# Mutating a nanobody against MGME1

Our target is MGME1 from Nostoc: MCPEASRPYWESIQPVLEQIDTVRLVEGSVFHHDLSYSGKVDCIASYQGIPCICEWKTADKPKGSIEHLYEHPLQLTAYIGAANEYYRDYGIQLKHALLVVAIPEMPAEVFWFESTVIKDYWEQWEKRVAEYWQRRSVWG

Our starting nanobody, numbered sequentially like the target: QVQLQESGGGLVQPGGSLRLSCAASGDTIGFYYVGWYRQSPGKQRELVATISADGRIKHVYSVKGRFTISRENAKNAWYLQMNSLKPEDTGVYYCHARDIFNDESWGQGTQVTVSS

Structure prediction before any mutation:
Amino acid sequence: MCPEASRPYWESIQPVLEQIDTVRLVEGSVFHHDLSYSGKVDCIASYQGIPCICEWKTADKPKGSIEHLYEHPLQLTAYIGAANEYYRDYGIQLKHALLVVAIPEMPAEVFWFESTVIKDYWEQWEKRVAEYWQRRSVWG
Amino acid sequence: QVQLQESGGGLVQPGGSLRLSCAASGDTIGFYYVGWYRQSPGKQRELVATISADGRIKHVYSVKGRFTISRENAKNAWYLQMNSLKPEDTGVYYCHARDIFNDESWGQGTQVTVSS
Repeated sequence: MCPEASRPYWESIQPVLEQIDTVRLVEGSVFHHDLSYSGKVDCIASYQGIPCICEWKTADKPKGSIEHLYEHPLQLTAYIGAANEYYRDYGIQLKHALLVVAIPEMPAEVFWFESTVIKDYWEQWEKRVAEYWQRRSVWG
Repeated sequence: QVQLQESGGGLVQPGGSLRLSCAASGDTIGFYYVGWYRQSPGKQRELVATISADGRIKHVYSVKGRFTISRENAKNAWYLQMNSLKPEDTGVYYCHARDIFNDESWGQGTQVTVSS
């Protein structure tokens, strides 16, 4: 993508980026050893002083609501669980997630996930992972 | 926030058995990483056993084959069956739970004394 084509997206997220500090990880691997899954996070940083997983997306128009994010909230929650387990000894403890949707010629759409919401998604994620491994263990 | 209460400790002779119970309240334990720790006189608190949400168990080597951890999510509880007890197993036993955020909850402890 050429710089000119990406500039409206960059301008869209700029005000949000000004509120991010304490970057701990960029494009880093996370693992959950006990549940046997892994992933790669866009960023671990602080948003308005609160540590979180940060993920950036682009869209042509606002998503409008959390329902239109489909599997992203579940994925962000899985990353929180993995990051907390994998980086436990490095002082990382995450309870929140930030999803920023860059939209051309508009301010970015910001989804902030409170810890209670993350806990609810975690229960869904653990069930999905447990069902996956139960299916595989039937052959043993 | 989950609150934890141990029970089942006591005085037992070497070679005997005890069953510790941990009852949880304030939250469900189905997806918590749960376990037991102990603190012997003059020593630091140490891990004894853990059991994951899907039933995977880890033990410290010194109790392998003698202690069995189990969980009963319907009763919001988990257990430590201790067999072939030795004087070196004497200590205060704590149940422990850890959530997705690495927030830890501890019971107040139950005394286990193994002596003749």

All structures and binding effects here are computed, not measured.

## Alanine 53 to serine, aspartate 54 to isoleucine, isoleucine 57 to threonine

With these mutations, the nanobody is predicted to bind more strongly, so we keep them. In its CDR2 loop, Ser53 turns a faint touch with the target's Glu126 into a hydrogen bond. Position 54, previously without a steady partner, now packs against the target's Leu35, Val129, Ala130 and Trp133, a hydrophobic patch suited to isoleucine. Position 57 stays out of contact.

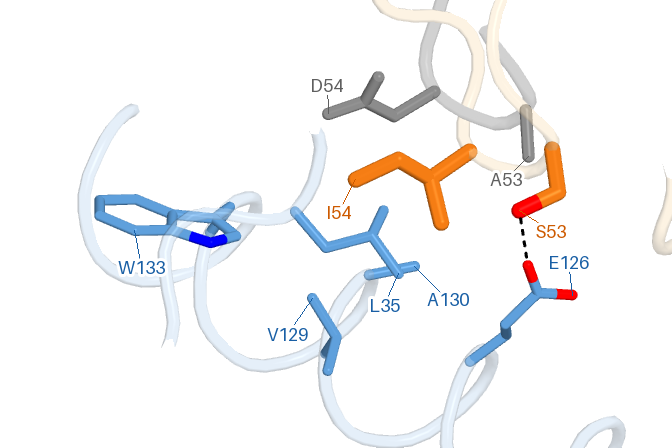
Aspartate 54 to isoleucine and alanine 53 to serine (old side chains gray, new orange), with the target's Leu35, Glu126, Val129 and Trp133 in blue. Here and below, any dashes link polar atoms that lie close in one sampled model; the text goes by what most predictions agree on, which may be fewer bonds.

## Tyrosine 33 to glutamate, asparagine 102 to phenylalanine, aspartate 103 to glutamate

Predicted affinity suffers, and we discard these. Glu33 puts negative charge beside the target's Asp34, where tyrosine packed. In CDR3, Phe102 and Glu103 give up hydrogen bonds to the target's Asn84 backbone and Gln93, respectively. Any of these could cost us.

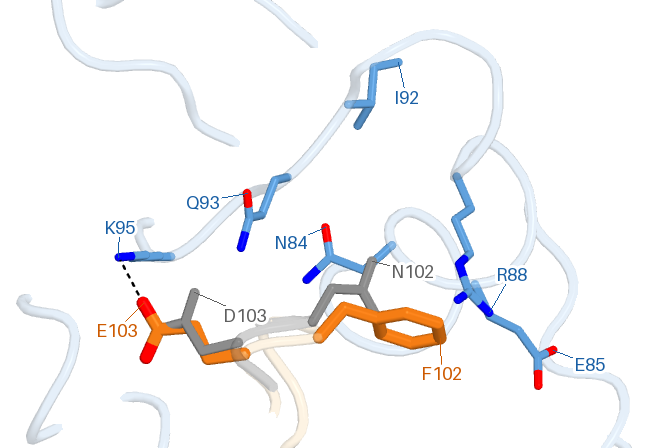
Asparagine 102 to phenylalanine and aspartate 103 to glutamate, near target Asn84, Arg88, Gln93 and Lys95.

## Phenylalanine 31 to tyrosine, phenylalanine 101 to leucine

As for this pair, the binder ends up binding worse in the model, so we move on. Tyr31 no longer packs on the target's Glu126. The smaller Leu101 loses the target's Ser115 and Ile118, suggesting that the ring fills this site better.

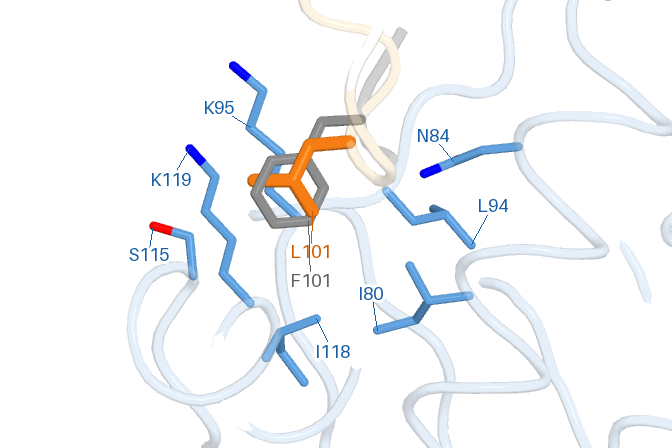
Phenylalanine 101 to leucine, near target Lys95, Ser115, Ile118 and Lys119.

## Phenylalanine 31 to isoleucine, tyrosine 33 to threonine

Edited this way, the binder is expected to bind about as strongly, and we keep neither mutation. Ile31 adds packing on the target's Trp122, while Thr33 only grazes the target's Asp34. Gain and loss may cancel.

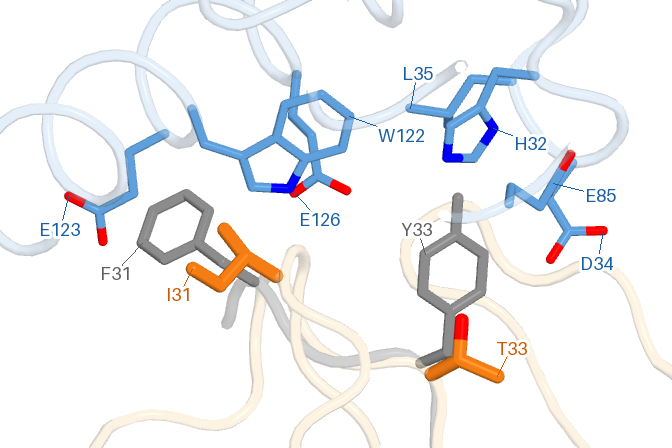
Phenylalanine 31 to isoleucine and tyrosine 33 to threonine, near target Asp34, Trp122 and Glu126.

## Glycine 30 to serine, isoleucine 100 to valine

Predicted affinity improves, and both carry forward. Ser30, like glycine, only brushes the target's Glu126. Val100 still holds the target's Asn84 and Trp122 but lets go of Ile80 and Gly81. The contacts don't explain this gain.

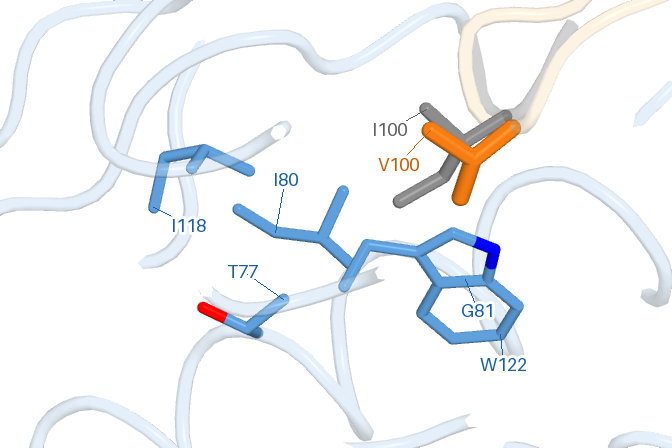
Isoleucine 100 to valine, near target Ile80, Gly81 and Trp122.

## Phenylalanine 31 to leucine, serine 52 to tyrosine, serine 53 to aspartate

This round leaves modelled binding worse than in the best design so far, which stands. Leu31 loosens the packing on the target's Glu123 and Glu126, while Tyr52 keeps a hydrogen bond to the target's Asp34. Asp53 replaces the hydrogen bond to Glu126 with a like charge, a plausible penalty.

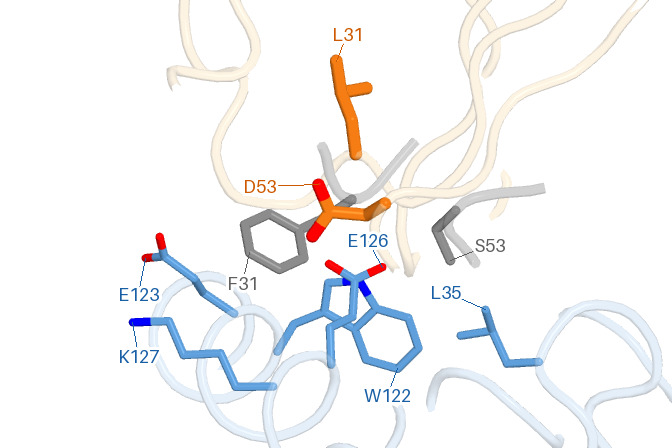
Phenylalanine 31 to leucine and serine 53 to aspartate, near target Trp122, Glu123 and Glu126.

## Isoleucine 29 to valine, serine 52 to threonine

Make these mutations and the binder is predicted to bind more strongly, so we adopt them. Position 29 has no steady partner either way. Thr52 packs on the target's Asp34 instead of hydrogen bonding to it. In CDR1, the binder's Ser30 takes over the target's Glu123 and Glu126 from Phe31, hydrogen bonding to the latter, so the benefit may be indirect.

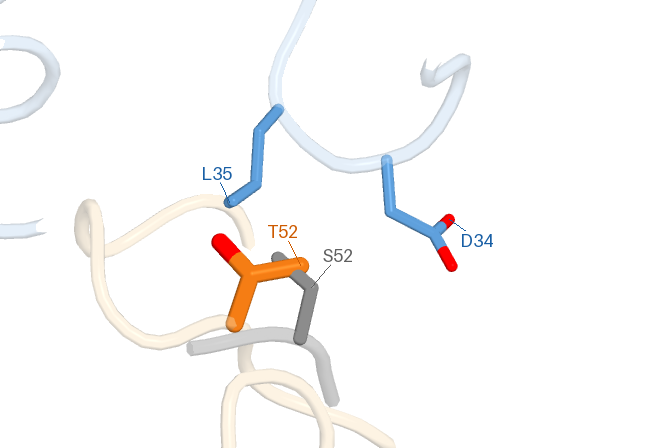
Serine 52 to threonine, near target Asp34 and Leu35.

## Phenylalanine 31 to tyrosine, tyrosine 32 to arginine

Predicted affinity is compromised, and we drop the pair. Tyr31 gains packing on the target's Glu126, but the binder's Ser30 loses its hydrogen bond there. Arg32 abandons tyrosine's packing on the target's His32, Asp34 and Trp122 and brings positive charge near its Lys119.

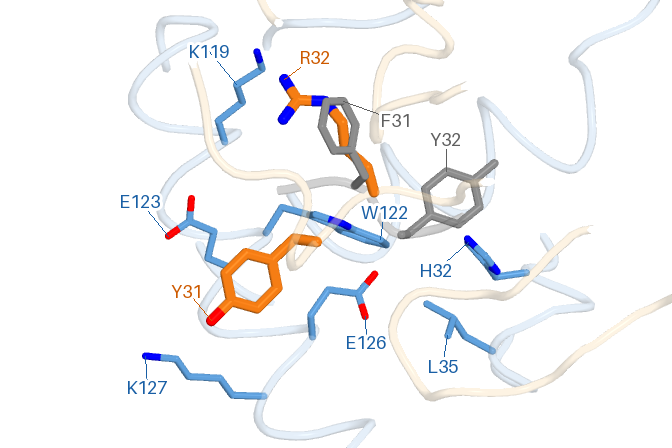
Tyrosine 32 to arginine and phenylalanine 31 to tyrosine, near target His32, Lys119, Trp122 and Glu126.

## Tyrosine 33 to glycine, arginine 98 to tyrosine

Here the binder ends up binding far worse in the model, so neither stays. Gly33 has no side chain to pack on the target's Asp34, and Tyr98 scarcely reaches it. Removing the like charge near the target's Arg88 does not rescue the pair.

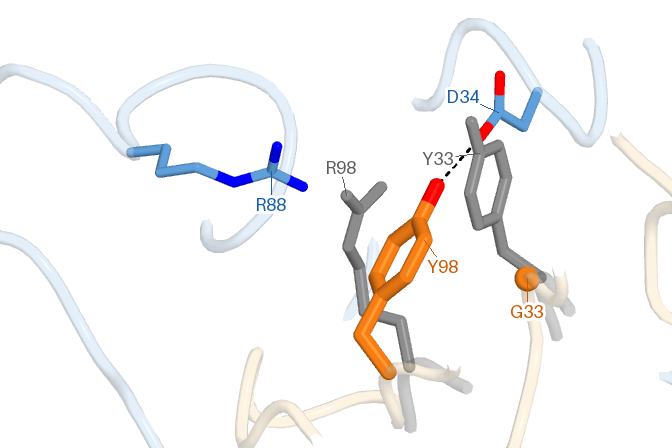
Arginine 98 to tyrosine and tyrosine 33 to glycine, near target Asp34 and Arg88.

## Serine 30 to glycine, isoleucine 54 to asparagine

With this pair, the binder is expected to bind less strongly, and we reject it. Gly30 cannot supply serine's hydrogen bond to the target's Glu126. Polar Asn54 retains only Leu35 of the target's hydrophobic patch. Both losses probably matter, but we cannot separate them.

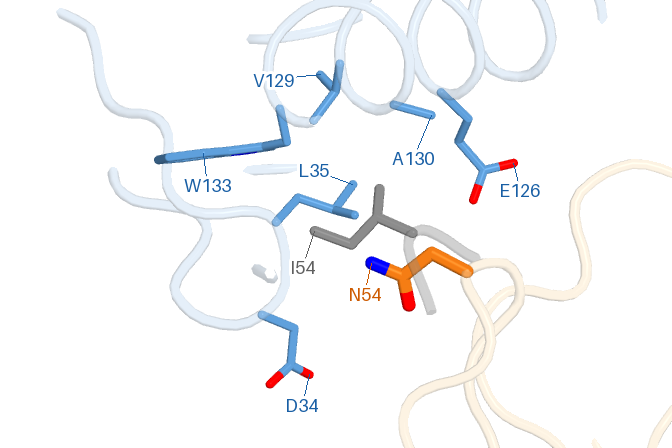
Isoleucine 54 to asparagine, near target Leu35, Val129, Ala130 and Trp133.

## Tyrosine 33 to arginine, arginine 56 to isoleucine, valine 100 to methionine

Predicted affinity is essentially unaltered, so the best design so far stands. Arg33 turns packing on the target's Asp34 into a salt bridge, and Met100 extends to the target's Ile80 and Ile118. Ile56, though, forfeits a hydrogen bond to the target's Ser36, perhaps offsetting those gains.

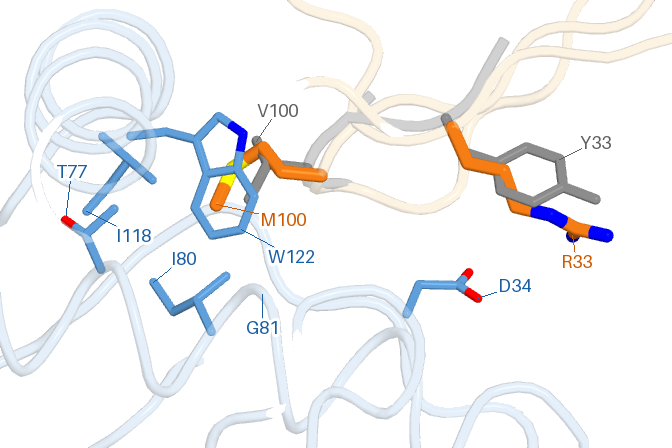
Valine 100 to methionine and tyrosine 33 to arginine, near target Asp34, Ile80, Ile118 and Trp122.

## Tyrosine 32 to isoleucine, valine 100 to leucine

As for these two, the binder is predicted to bind about as well as before, and we leave them behind. Ile32 trades the target's His32 and Asp34 for Leu35, and Leu100 adds the target's Lys119. Both still pack on the target's Trp122, which may explain the tolerance.

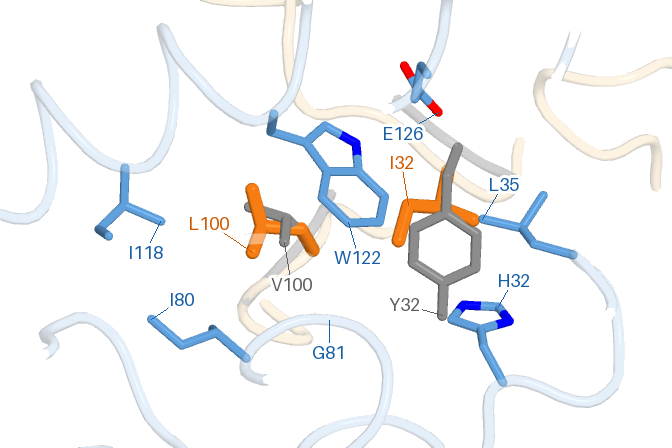
Tyrosine 32 to isoleucine and valine 100 to leucine, near target His32, Leu35 and Trp122.

## Tyrosine 32 to asparagine, threonine 52 to valine, serine 53 to aspartate

Edited like this, the binder is expected to bind far less strongly, so we discard all three. Asn32 hydrogen bonds to the target's Trp122 but loses its His32 and Asp34. Val52 adds packing on the target's Leu35. Asp53 again faces the target's Glu126, making repulsion a recurring suspect.

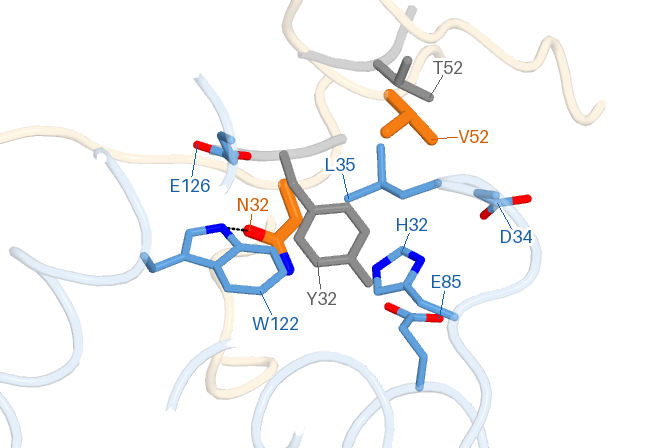
Tyrosine 32 to asparagine and threonine 52 to valine, near target His32, Asp34, Leu35 and Trp122.

## Tyrosine 32 to histidine, phenylalanine 101 to histidine

Predicted affinity drops sharply, and neither is kept. The binder's new His32 hydrogen bonds to the target's His32 but leaves Asp34. His101 gains hydrogen bonds to the target's backbone at Leu94 and Ser115 but loses Ile80. Those bonds may not repay the cost of pulling polar rings out of water.

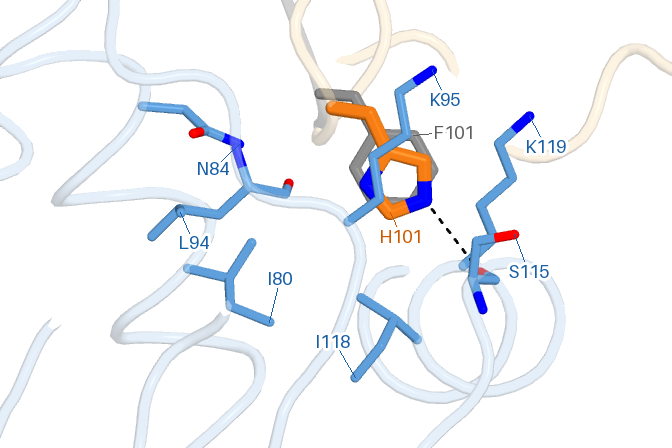
Phenylalanine 101 to histidine, near target Ile80, Leu94, Ser115 and Ile118.

## Tyrosine 33 to arginine, asparagine 102 to aspartate

This time the binder ends up binding better in the model, and we keep both. Arg33 again forms a salt bridge with the target's Asp34, although it lies near the target's Arg88. Asp102 exchanges a hydrogen bond to the target's Asn84 backbone for a salt bridge with Arg88. Charge pairing probably helps, though no round isolates either mutation.

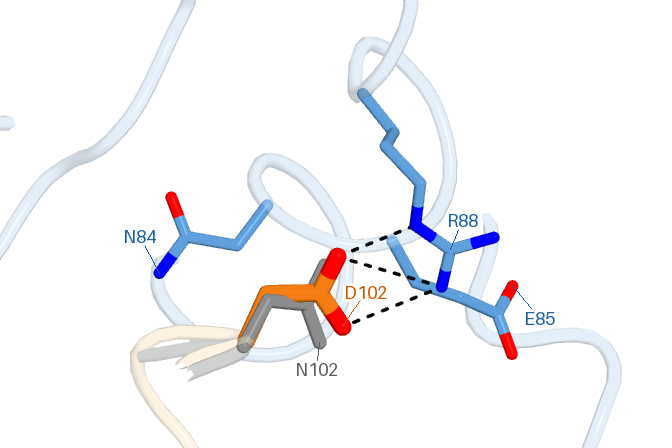
Asparagine 102 to aspartate, near target Asn84, Glu85 and Arg88.

## Arginine 98 to glutamine, valine 100 to tryptophan

With these mutations, the binder is predicted to bind far less strongly, so we drop them. Gln98 hardly meets the target's Arg88, where arginine packed. Bulky Trp100 reaches the target's Ile80, Lys95, Ile118 and Lys119, but the binder's Phe101 loses the target's Ser115 and Ile118, suggesting crowding.

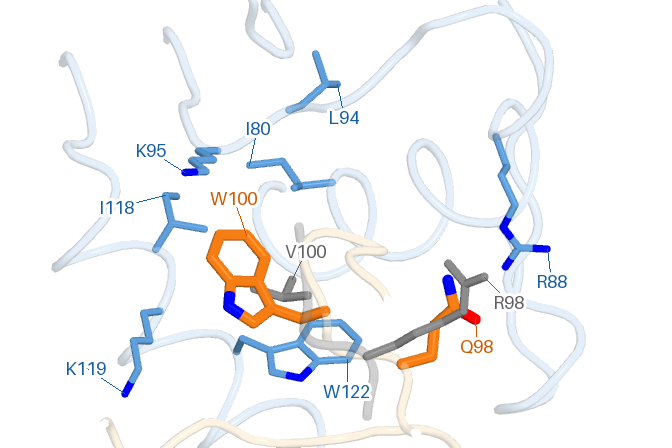
Valine 100 to tryptophan and arginine 98 to glutamine, near target Arg88, Lys95, Ile118 and Trp122.

## Arginine 98 to glycine, phenylalanine 101 to histidine, aspartate 102 to glutamine

Predicted affinity is badly compromised, and we keep none of these. Gly98 loses contact with the target, and His101 again puts a polar ring beside the target's Ile118. Gln102 reduces the salt bridge with the target's Arg88 to a hydrogen bond.

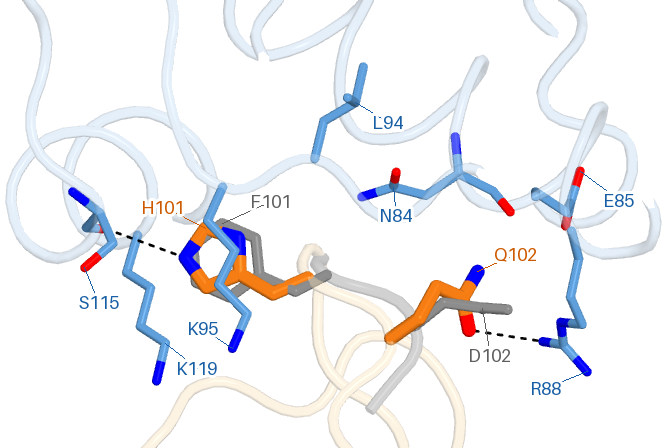
Phenylalanine 101 to histidine and aspartate 102 to glutamine, near target Arg88, Lys95 and Ser115.

## What this target wants

Our overall best emerges from the round pairing Arg33 with Asp102. It has a confidently modelled interface and is predicted to bind far better than the start.

Its sequence is: QVQLQESGGGLVQPGGSLRLSCAASGDTVSFYRVGWYRQSPGKQRELVATITSIGRTKHVYSVKGRFTISRENAKNAWYLQMNSLKPEDTGVYYCHARDVFDDESWGQGTQVTVSS

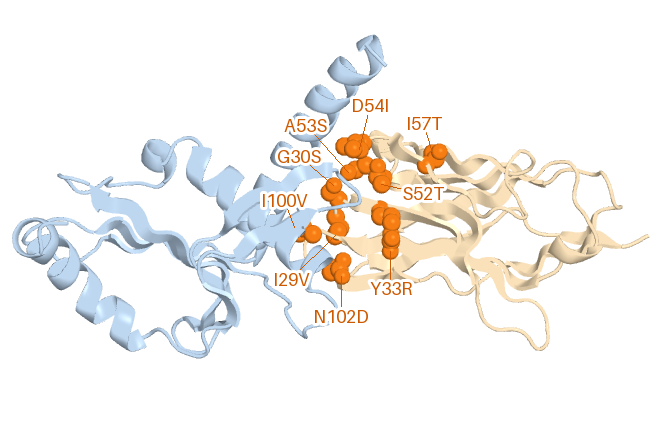
The final complex, with target pale blue, binder pale orange and side chains differing from the start as orange spheres.

Because mutations came in groups, these lessons are inferences. The predictions favor hydrophobic binder residues in three places: isoleucine at 54 against the target's Leu35, Val129, Ala130 and Trp133; phenylalanine at 101 against its Lys95, Ser115, Ile118 and Lys119; and a modest side chain such as valine at 100 against its Trp122. Tyrosine at binder position 32 also covers Trp122, with isoleucine apparently tolerated.

Around these, they favor matched polar partners: binder serines at 30 and 53 for the target's Glu126, arginine at 33 for its Asp34, and aspartates at 102 and 103 for its Arg88 and Lys95.

They disfavor acidic residues at binder positions 33 and 53, histidine at 101, tryptophan at 100, and asparagine, histidine or arginine at 32. They also favor leaving the binder's Arg98 alone despite its like-charged neighbor, since every round that replaces it fares far worse.